# Shaping a minibinder against a Sphingomonas DUF6932 protein

A tryptophan on a helix marks this site on the target, a DUF6932 family protein from Sphingomonas. Around it lie other aromatic rings, small nonpolar side chains and several arginines.

Target sequence: MAIPDWNEFGLLPEGIHDSDFGEIAERLAFNDHRASLVRGLERALDWLSTMPPIKGLIVDGSFVTDKELPSDIDAVAMIGNLTERNQREWVRAWQPRHQELKEQHRVDLYPTVENRGNNFAAYFQYLRPEEALDRGAPLGVLKGLLRITI

Starting minibinder, 68 residues: SEEERELLKALILLGLKQVEKAGDKEGIEIVRDLIEKEDYKGAMLVAMIYTDEAREEVMEYFKRERFQ

Backbone model:
Amino acid sequence: MAIPDWNEFGLLPEGIHDSDFGEIAERLAFNDHRASLVRGLERALDWLSTMPPIKGLIVDGSFVTDKELPSDIDAVAMIGNLTERNQREWVRAWQPRHQELKEQHRVDLYPTVENRGNNFAAYFQYLRPEEALDRGAPLGVLKGLLRITI
Amino acid sequence: SEEERELLKALILLGLKQVEKAGDKEGIEIVRDLIEKEDYKGAMLVAMIYTDEAREEVMEYFKRERFQ
């Protein structure tokens, strides 16, 4: 699978697109600043590899748009496949690492679980109205997200 | 606005009350710490792990904020 081209508004097309680190590094590290962010994402993935396997990591925020200088990479670890006990253990291990990932690697990572009966990721696809106006997009436009399968 | 931020905080605290009803002291502390740091996205996402009721409240809040 491949990361789709930007649409006319500089966003990924609506939906969650499966990807991997190599595709993200090839496509989204298109300047030195973004290459630095991608190295931080690699550190976060290294850490995730020491944790119990999870359903996936959703990558969202301006990093997954054509924005030249996103501040960080926003990520959500989907841990709903774990038992409730293992979810608590996962959160406990994440707590001391959260600030390190954010400050040293510019990856703002949170764990969560799916909401019952709802498409959880749909809520992260909404573009803020001011950003939609800045891009010349209609209000309510949806942006695509990426998922790294772990 | 400041009034909207106070409403958001109130809705997150209602979610925290649901985590408190579940009796998970660790979850309560984590979510409160995130709220104190004004990390409302993180507070909402983590609260969803600890209670079904918080999941519903968080999702309704995300819907409202995105449309307002």

All structures and binding effects here are computed rather than measured, and may be mistaken. Each mutant changes the binder and is compared with the working design, the best one so far.

## 1. E26G and E56R

Do E26G in helix 2 and E56R in helix 4 favour binding or disfavour it?

Prediction: They disfavour it and are dropped. Binder Glu26 forms a salt bridge with target Arg92, while binder Glu56 grazes target Asn115 and Arg116. The mutant cannot be placed reliably. Glycine removes a charge and can loosen a helix, and the new arginine may repel target Arg116, so either change could be responsible.

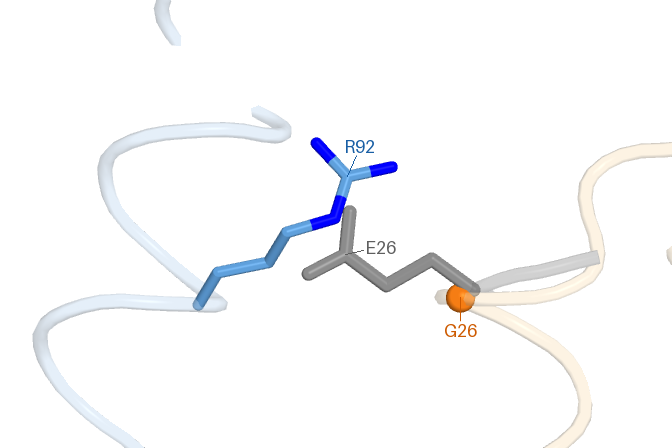
E26G beside target Arg92, with the old side chain gray, the new one orange and the target's residues blue. Here and below, any dashes link polar atoms that lie close in one sampled model; a bond that most other predictions lack is treated as absent in the text.

## 2. M48H and K63Q

How do M48H in helix 3 and K63Q in helix 4 rate as changes to binding?

Prediction: Harmful, most likely, so neither is kept. Binder Met48 rests against target Phe120, whereas binder Lys63 only brushes target Tyr123. No dependable pose emerges for the mutant. A polar histidine may suit the phenyl ring less well than flexible methionine does, although the two changes are not tested separately.

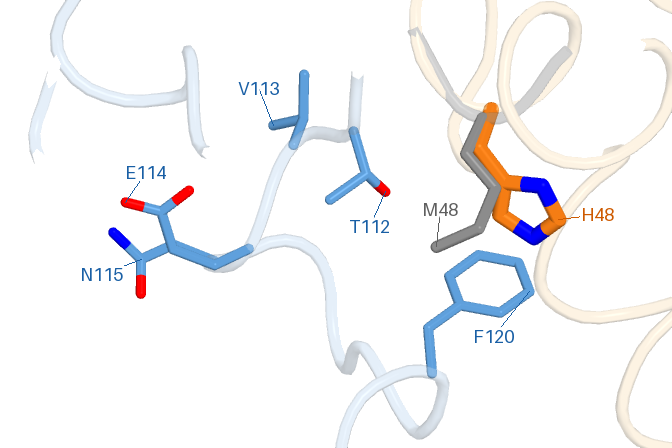
M48H with target Thr112, Val113, Glu114, Asn115 and Phe120.

## 3. I49V and R66E

Would I49V in helix 3 and R66E in helix 4 make the binder hold the target any differently?

Prediction: No, essentially no differently, and the working design stays. Valine at binder position 49 keeps target Ile79, Val91 and Thr112, trading Pro111 for Gln87. Binder position 66 loses its packing and hydrogen bonds with target Tyr123 and Tyr126, while binder Tyr50 gains contacts with target Val91 and the Arg88 backbone. Gains and losses may cancel.

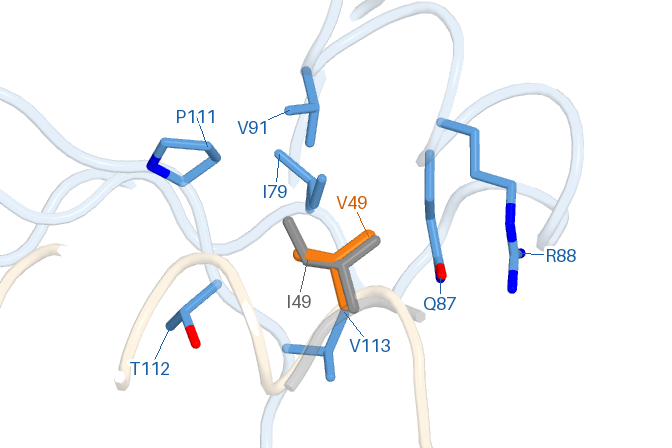
I49V among target Ile79, Gln87, Val91, Pro111 and Thr112.

## 4. E56F and F67Y

Do E56F and F67Y, both in helix 4, help binding or hinder it?

Prediction: Neither, it seems, and both are left behind. Binder position 56 loses its faint contact with target Asn115 and Arg116, and tyrosine at 67 does not keep phenylalanine's hold on target Tyr126. This suggests that those contacts contribute little.

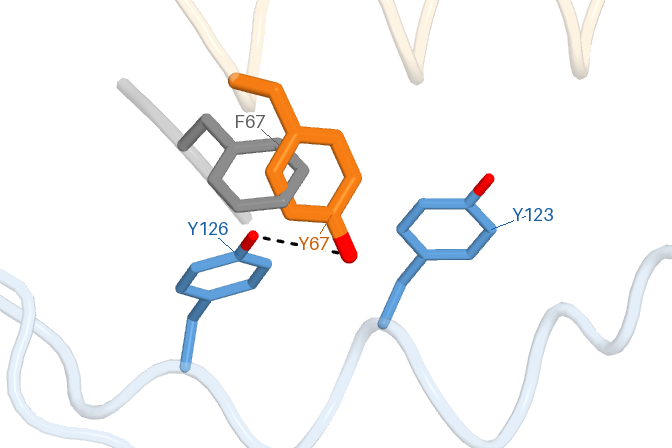
F67Y near target Tyr123 and Tyr126, with the old binder laid onto the new pose.

## 5. L14E and D39W

How should L14E in helix 1 and D39W in a loop be rated for binding?

Prediction: Beneficial, most likely, and this becomes the working design. Binder Asp39 packs against target Tyr110 and hydrogen-bonds to it; tryptophan instead lies against target His98 and Lys102. Its broad ring could suit histidine and the carbon stem of lysine. Binder position 14 has no lasting target contact in either form, but an indirect contribution remains possible.

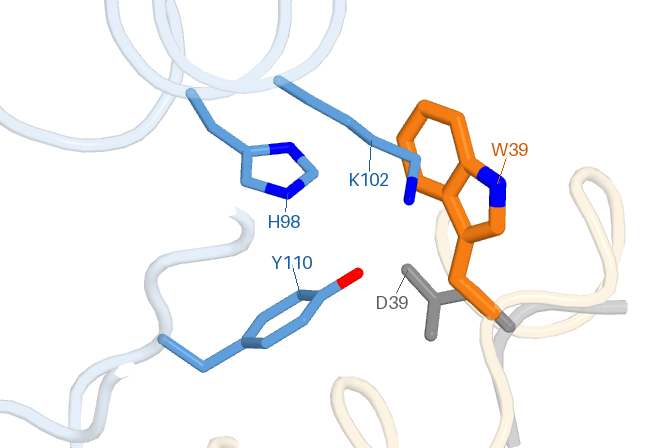
D39W with target His98, Lys102 and Tyr110.

## 6. L45A and R55E

Would L45A in helix 3 and R55E in helix 4 alter how the binder binds?

Prediction: Yes, it binds more weakly, so both are discarded. Binder Leu45 nestles among target Tyr110, Thr112, Phe120 and Phe124. Binder Arg55 touches target Asn115, near the like charge of Arg116. The mutant has no trustworthy pose. Glutamate should ease that repulsion, so the likelier cause is alanine being too small to fill the aromatic patch.

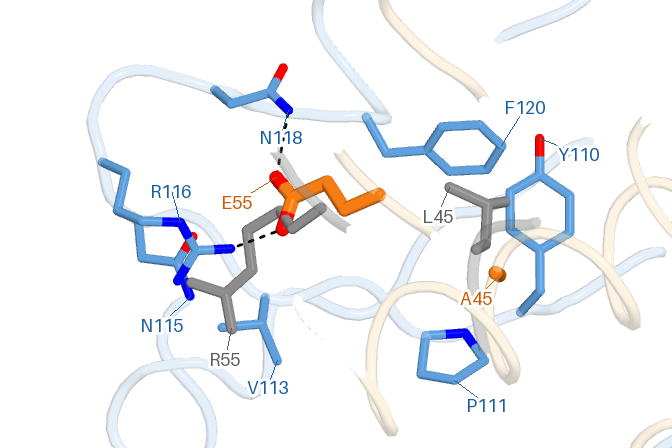
L45A and R55E with target Tyr110, Val113, Asn115, Arg116 and Phe120.

## 7. E20I and W39D

Is binding favoured or disfavoured by E20I in helix 1 with W39D in the loop?

Prediction: Favoured, and both are carried forward. Back as aspartate, binder position 39 gives up packing with target His98 and Lys102 and recovers its hydrogen bond to target Tyr110, despite nearby target Asp108. Binder position 20 makes no stable contact, but its neighbour Lys21 gains a salt bridge to target Glu84 while approaching target Arg88. Since Asp39 simply restores the starting residue, the progress over the start rests on helix 1.

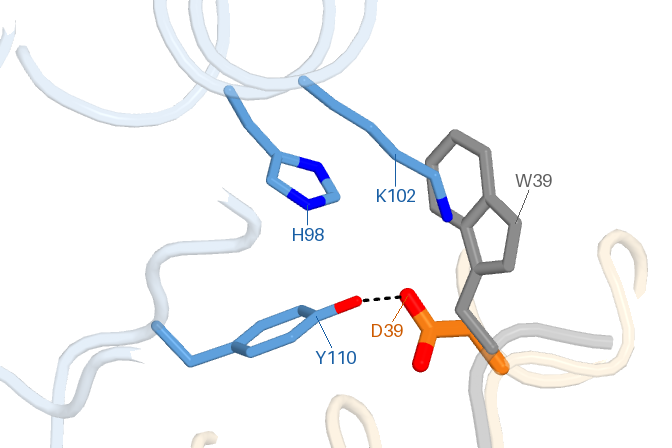
W39D with target His98, Lys102 and Tyr110.

## 8. L34I and G42N

What rating do L34I in helix 2 and G42N in helix 3 earn for binding?

Prediction: Very harmful, most likely, and the working design stands. Binder Leu34 skims target His98 and Tyr110, and binder Gly42 just reaches the same tyrosine. The mutant cannot be positioned with confidence. Asparagine may crowd a gap that glycine leaves for the ring, or isoleucine's branching may disturb the binder's own packing.

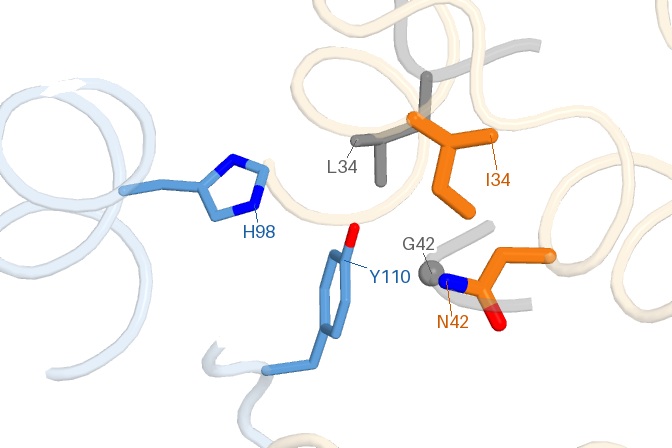
G42N and L34I near target His98 and Tyr110, with the mutant laid onto the earlier design's pose.

## 9. I12A

Would I12A in helix 1 leave the binder binding any differently from the working design?

Prediction: Yes, more strongly, and the change is kept. Neither side chain holds a target contact, yet the pose shifts. Binder Lys41, Met44 and Val46 gain packing against target Tyr110, Phe120 and Val91, respectively. Binder Lys21 loses its salt bridge, but it and binder Asp39 also escape nearby like charges. The smaller residue may indirectly let helix 3 seat better.

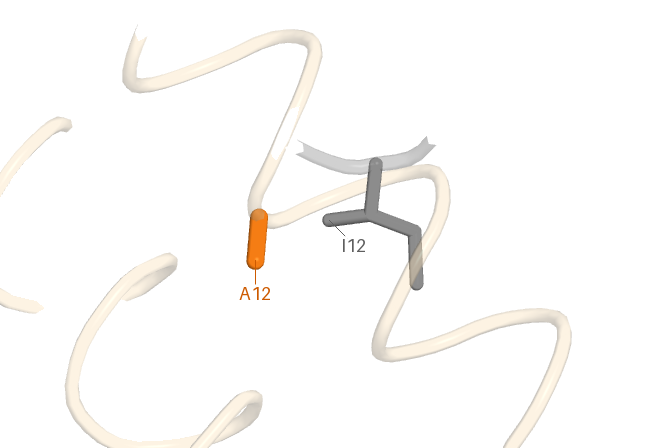
I12A, with the old binder laid onto the new pose and no target residue close enough to draw.

## 10. E6R

Does E6R in helix 1 favour binding or disfavour it?

Prediction: Neither, it seems, so the binder keeps Glu6. Neither glutamate nor arginine engages the target steadily here, which probably explains why the charge reversal is tolerated.

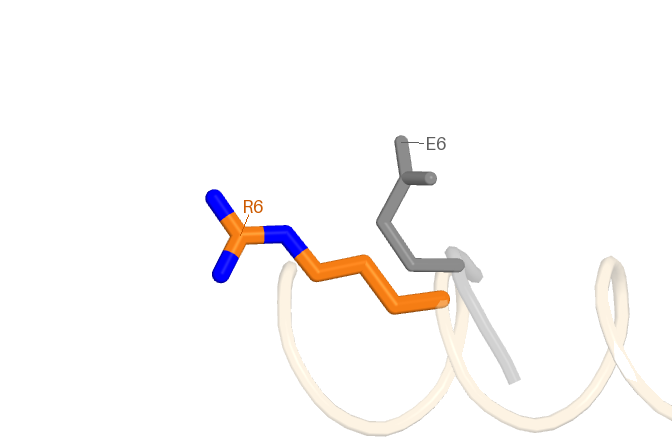
E6R, with no target residue near enough to show.

## 11. D33E and M44A

How do D33E in helix 2 and M44A in helix 3 rate for binding?

Prediction: Harmful, most likely, and they are set aside. Binder Asp33 hydrogen-bonds to target Gln95, which the longer glutamate hardly meets. Alanine loses binder Met44's contact with target Phe120, and binder Val46 parts from target Val91. New contacts, including a salt bridge from binder Lys41 to target Asp74, apparently fail to compensate. Either change could account for the decline.

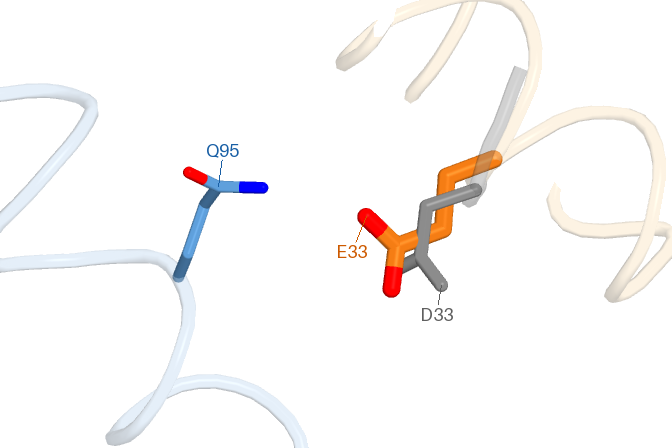
D33E beside target Gln95.

## 12. I49M and F67L

Would the binder bind differently with I49M in helix 3 and F67L in helix 4?

Prediction: Yes, far more weakly, so neither is retained. Binder Met49 keeps target Val91, Pro111 and Val113 and adds Ile79, while binder Leu67 loses target Tyr123 and Tyr126. Binder Val46 and Tyr50 both leave target Val91, and Tyr50 loses its backbone hydrogen bond with target Arg88. Losing contact at binder position 67 is tolerated in mutant 4, so suspicion falls on the longer methionine displacing its neighbours.

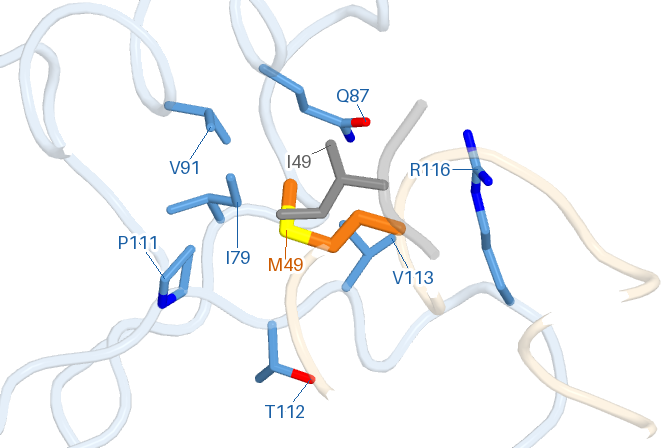
I49M among target Ile79, Val91, Pro111 and Val113.

## 13. V46T and F62I

Do V46T in helix 3 and F62I in helix 4 work for binding or against it?

Prediction: Strongly against it, and both are rejected. Binder Val46 sits against target Val91 and Trp94, which threonine only grazes. Binder Ile62 retains phenylalanine's partners, target Phe120 and Tyr123. Putting a hydroxyl in place of a methyl on a nonpolar surface is a plausible cause, though losing the aromatic ring could also matter.

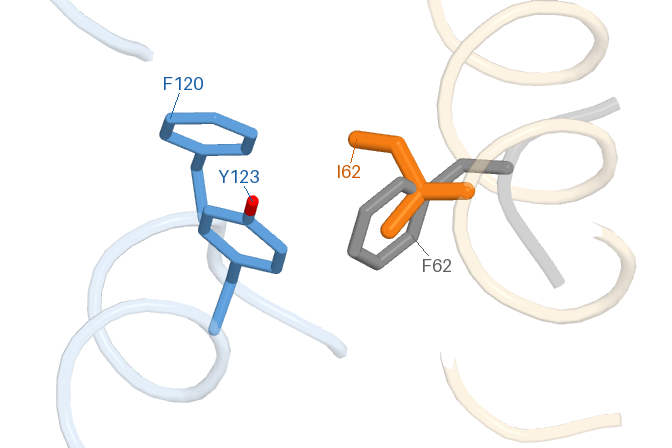
F62I with target Phe120 and Tyr123.

## 14. Y50E

How does Y50E in helix 3 rate as a change to binding?

Prediction: Very harmful, most likely, so tyrosine stays. Binder Tyr50 lies against target Arg88 and Val91 and has a backbone hydrogen bond with Arg88. Glutamate still touches that arginine and pairs with target Arg92, but loses the hydrogen bond and Val91. Binder Asp24 and Glu26 also lose their salt bridges to target Arg88. Even among arginines, a broad ring appears more useful here than another negative charge.

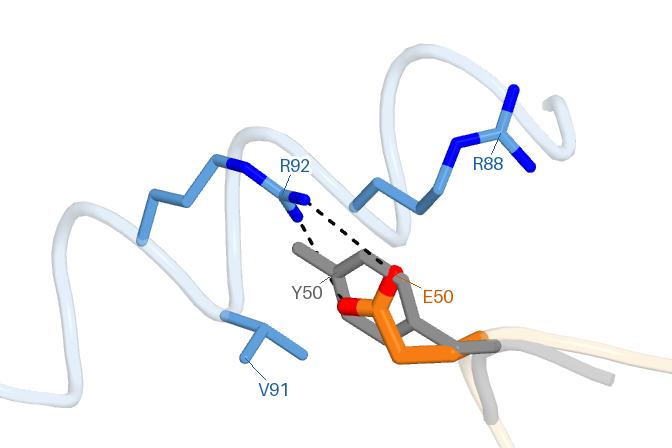
Y50E with target Arg88, Val91 and Arg92.

## 15. E4K

Would E4K in helix 1 make any difference to binding?

Prediction: No, essentially none, and it is not adopted. Binder Glu4 only brushes target Arg128, and lysine finds no regular partner. The original contact is probably too marginal for its loss to matter.

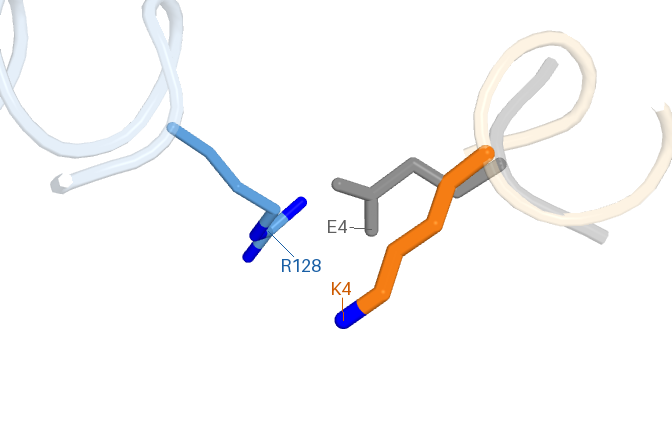
E4K near target Arg128.

## 16. E14L and V19L

Do E14L and V19L, both in helix 1, favour binding or disfavour it?

Prediction: They favour it and join the working design. Neither position has a persistent target contact before or after. Binder Lys41 loses target Phe124, and binder Arg55 comes close to the like charge of target Arg116, so the contacts do not explain the gain. Leucine suits helices and might stabilise the binder's fold.

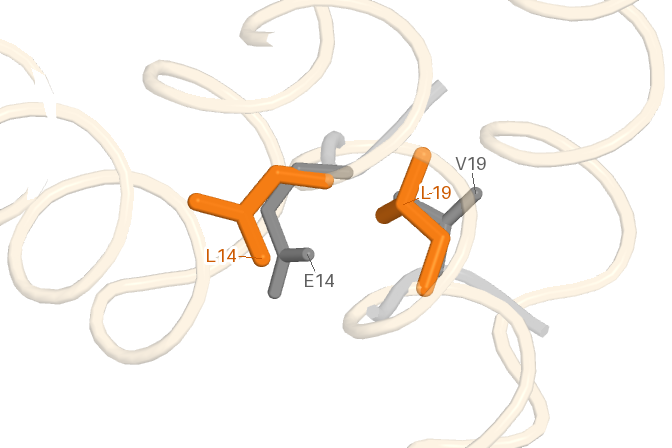
E14L and V19L, with no target residue close enough to draw.

## What this target wants from a binder

Mutant 16 is the best design overall, with a confidently modelled interface and far better predicted binding than the start. Positions 14 and 39 have reverted, leaving I12A, V19L and E20I, all in helix 1 and none in steady contact with the target.

Final sequence: SEEERELLKALALLGLKQLIKAGDKEGIEIVRDLIEKEDYKGAMLVAMIYTDEAREEVMEYFKRERFQ

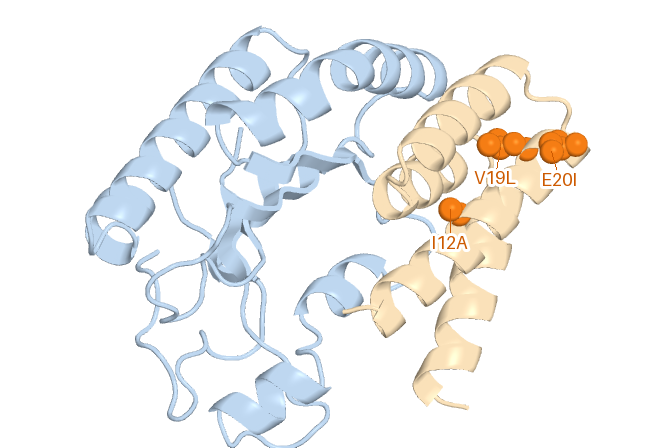
The final complex, with the target pale blue, the binder pale orange and side chains that differ from the start as orange spheres.

The predictions favour a largely nonpolar face on binder helix 3. Its Met44, Leu45 and Met48 cover target Phe120, with Leu45 also reaching target Tyr110. Binder Val46 meets target Val91 and Trp94, and a compact, branched residue at binder position 49 suits the surface around target Val91. The case for an aromatic ring at binder position 50 is the clearest, because that residue is changed alone.

Around this core, the favoured design sets binder Asp24 and Glu26 against target Arg88, with Glu26 also reaching target Arg92. Binder Asp52 and Glu56 pair with target Arg116, binder Asp39 hydrogen-bonds to target His98 and Tyr110, and binder Met59 and Phe62 extend the packing over target Phe120 and Tyr123.

The predictions argue against trading binder Tyr50 for an acid. Less certainly, since those changes come in pairs, they discourage alanine or polar residues on the helix 3 face, a longer chain at 49, added bulk at Gly42 and removal of the acid at 26. They favour preserving that face while adjusting helix 1, away from direct contact.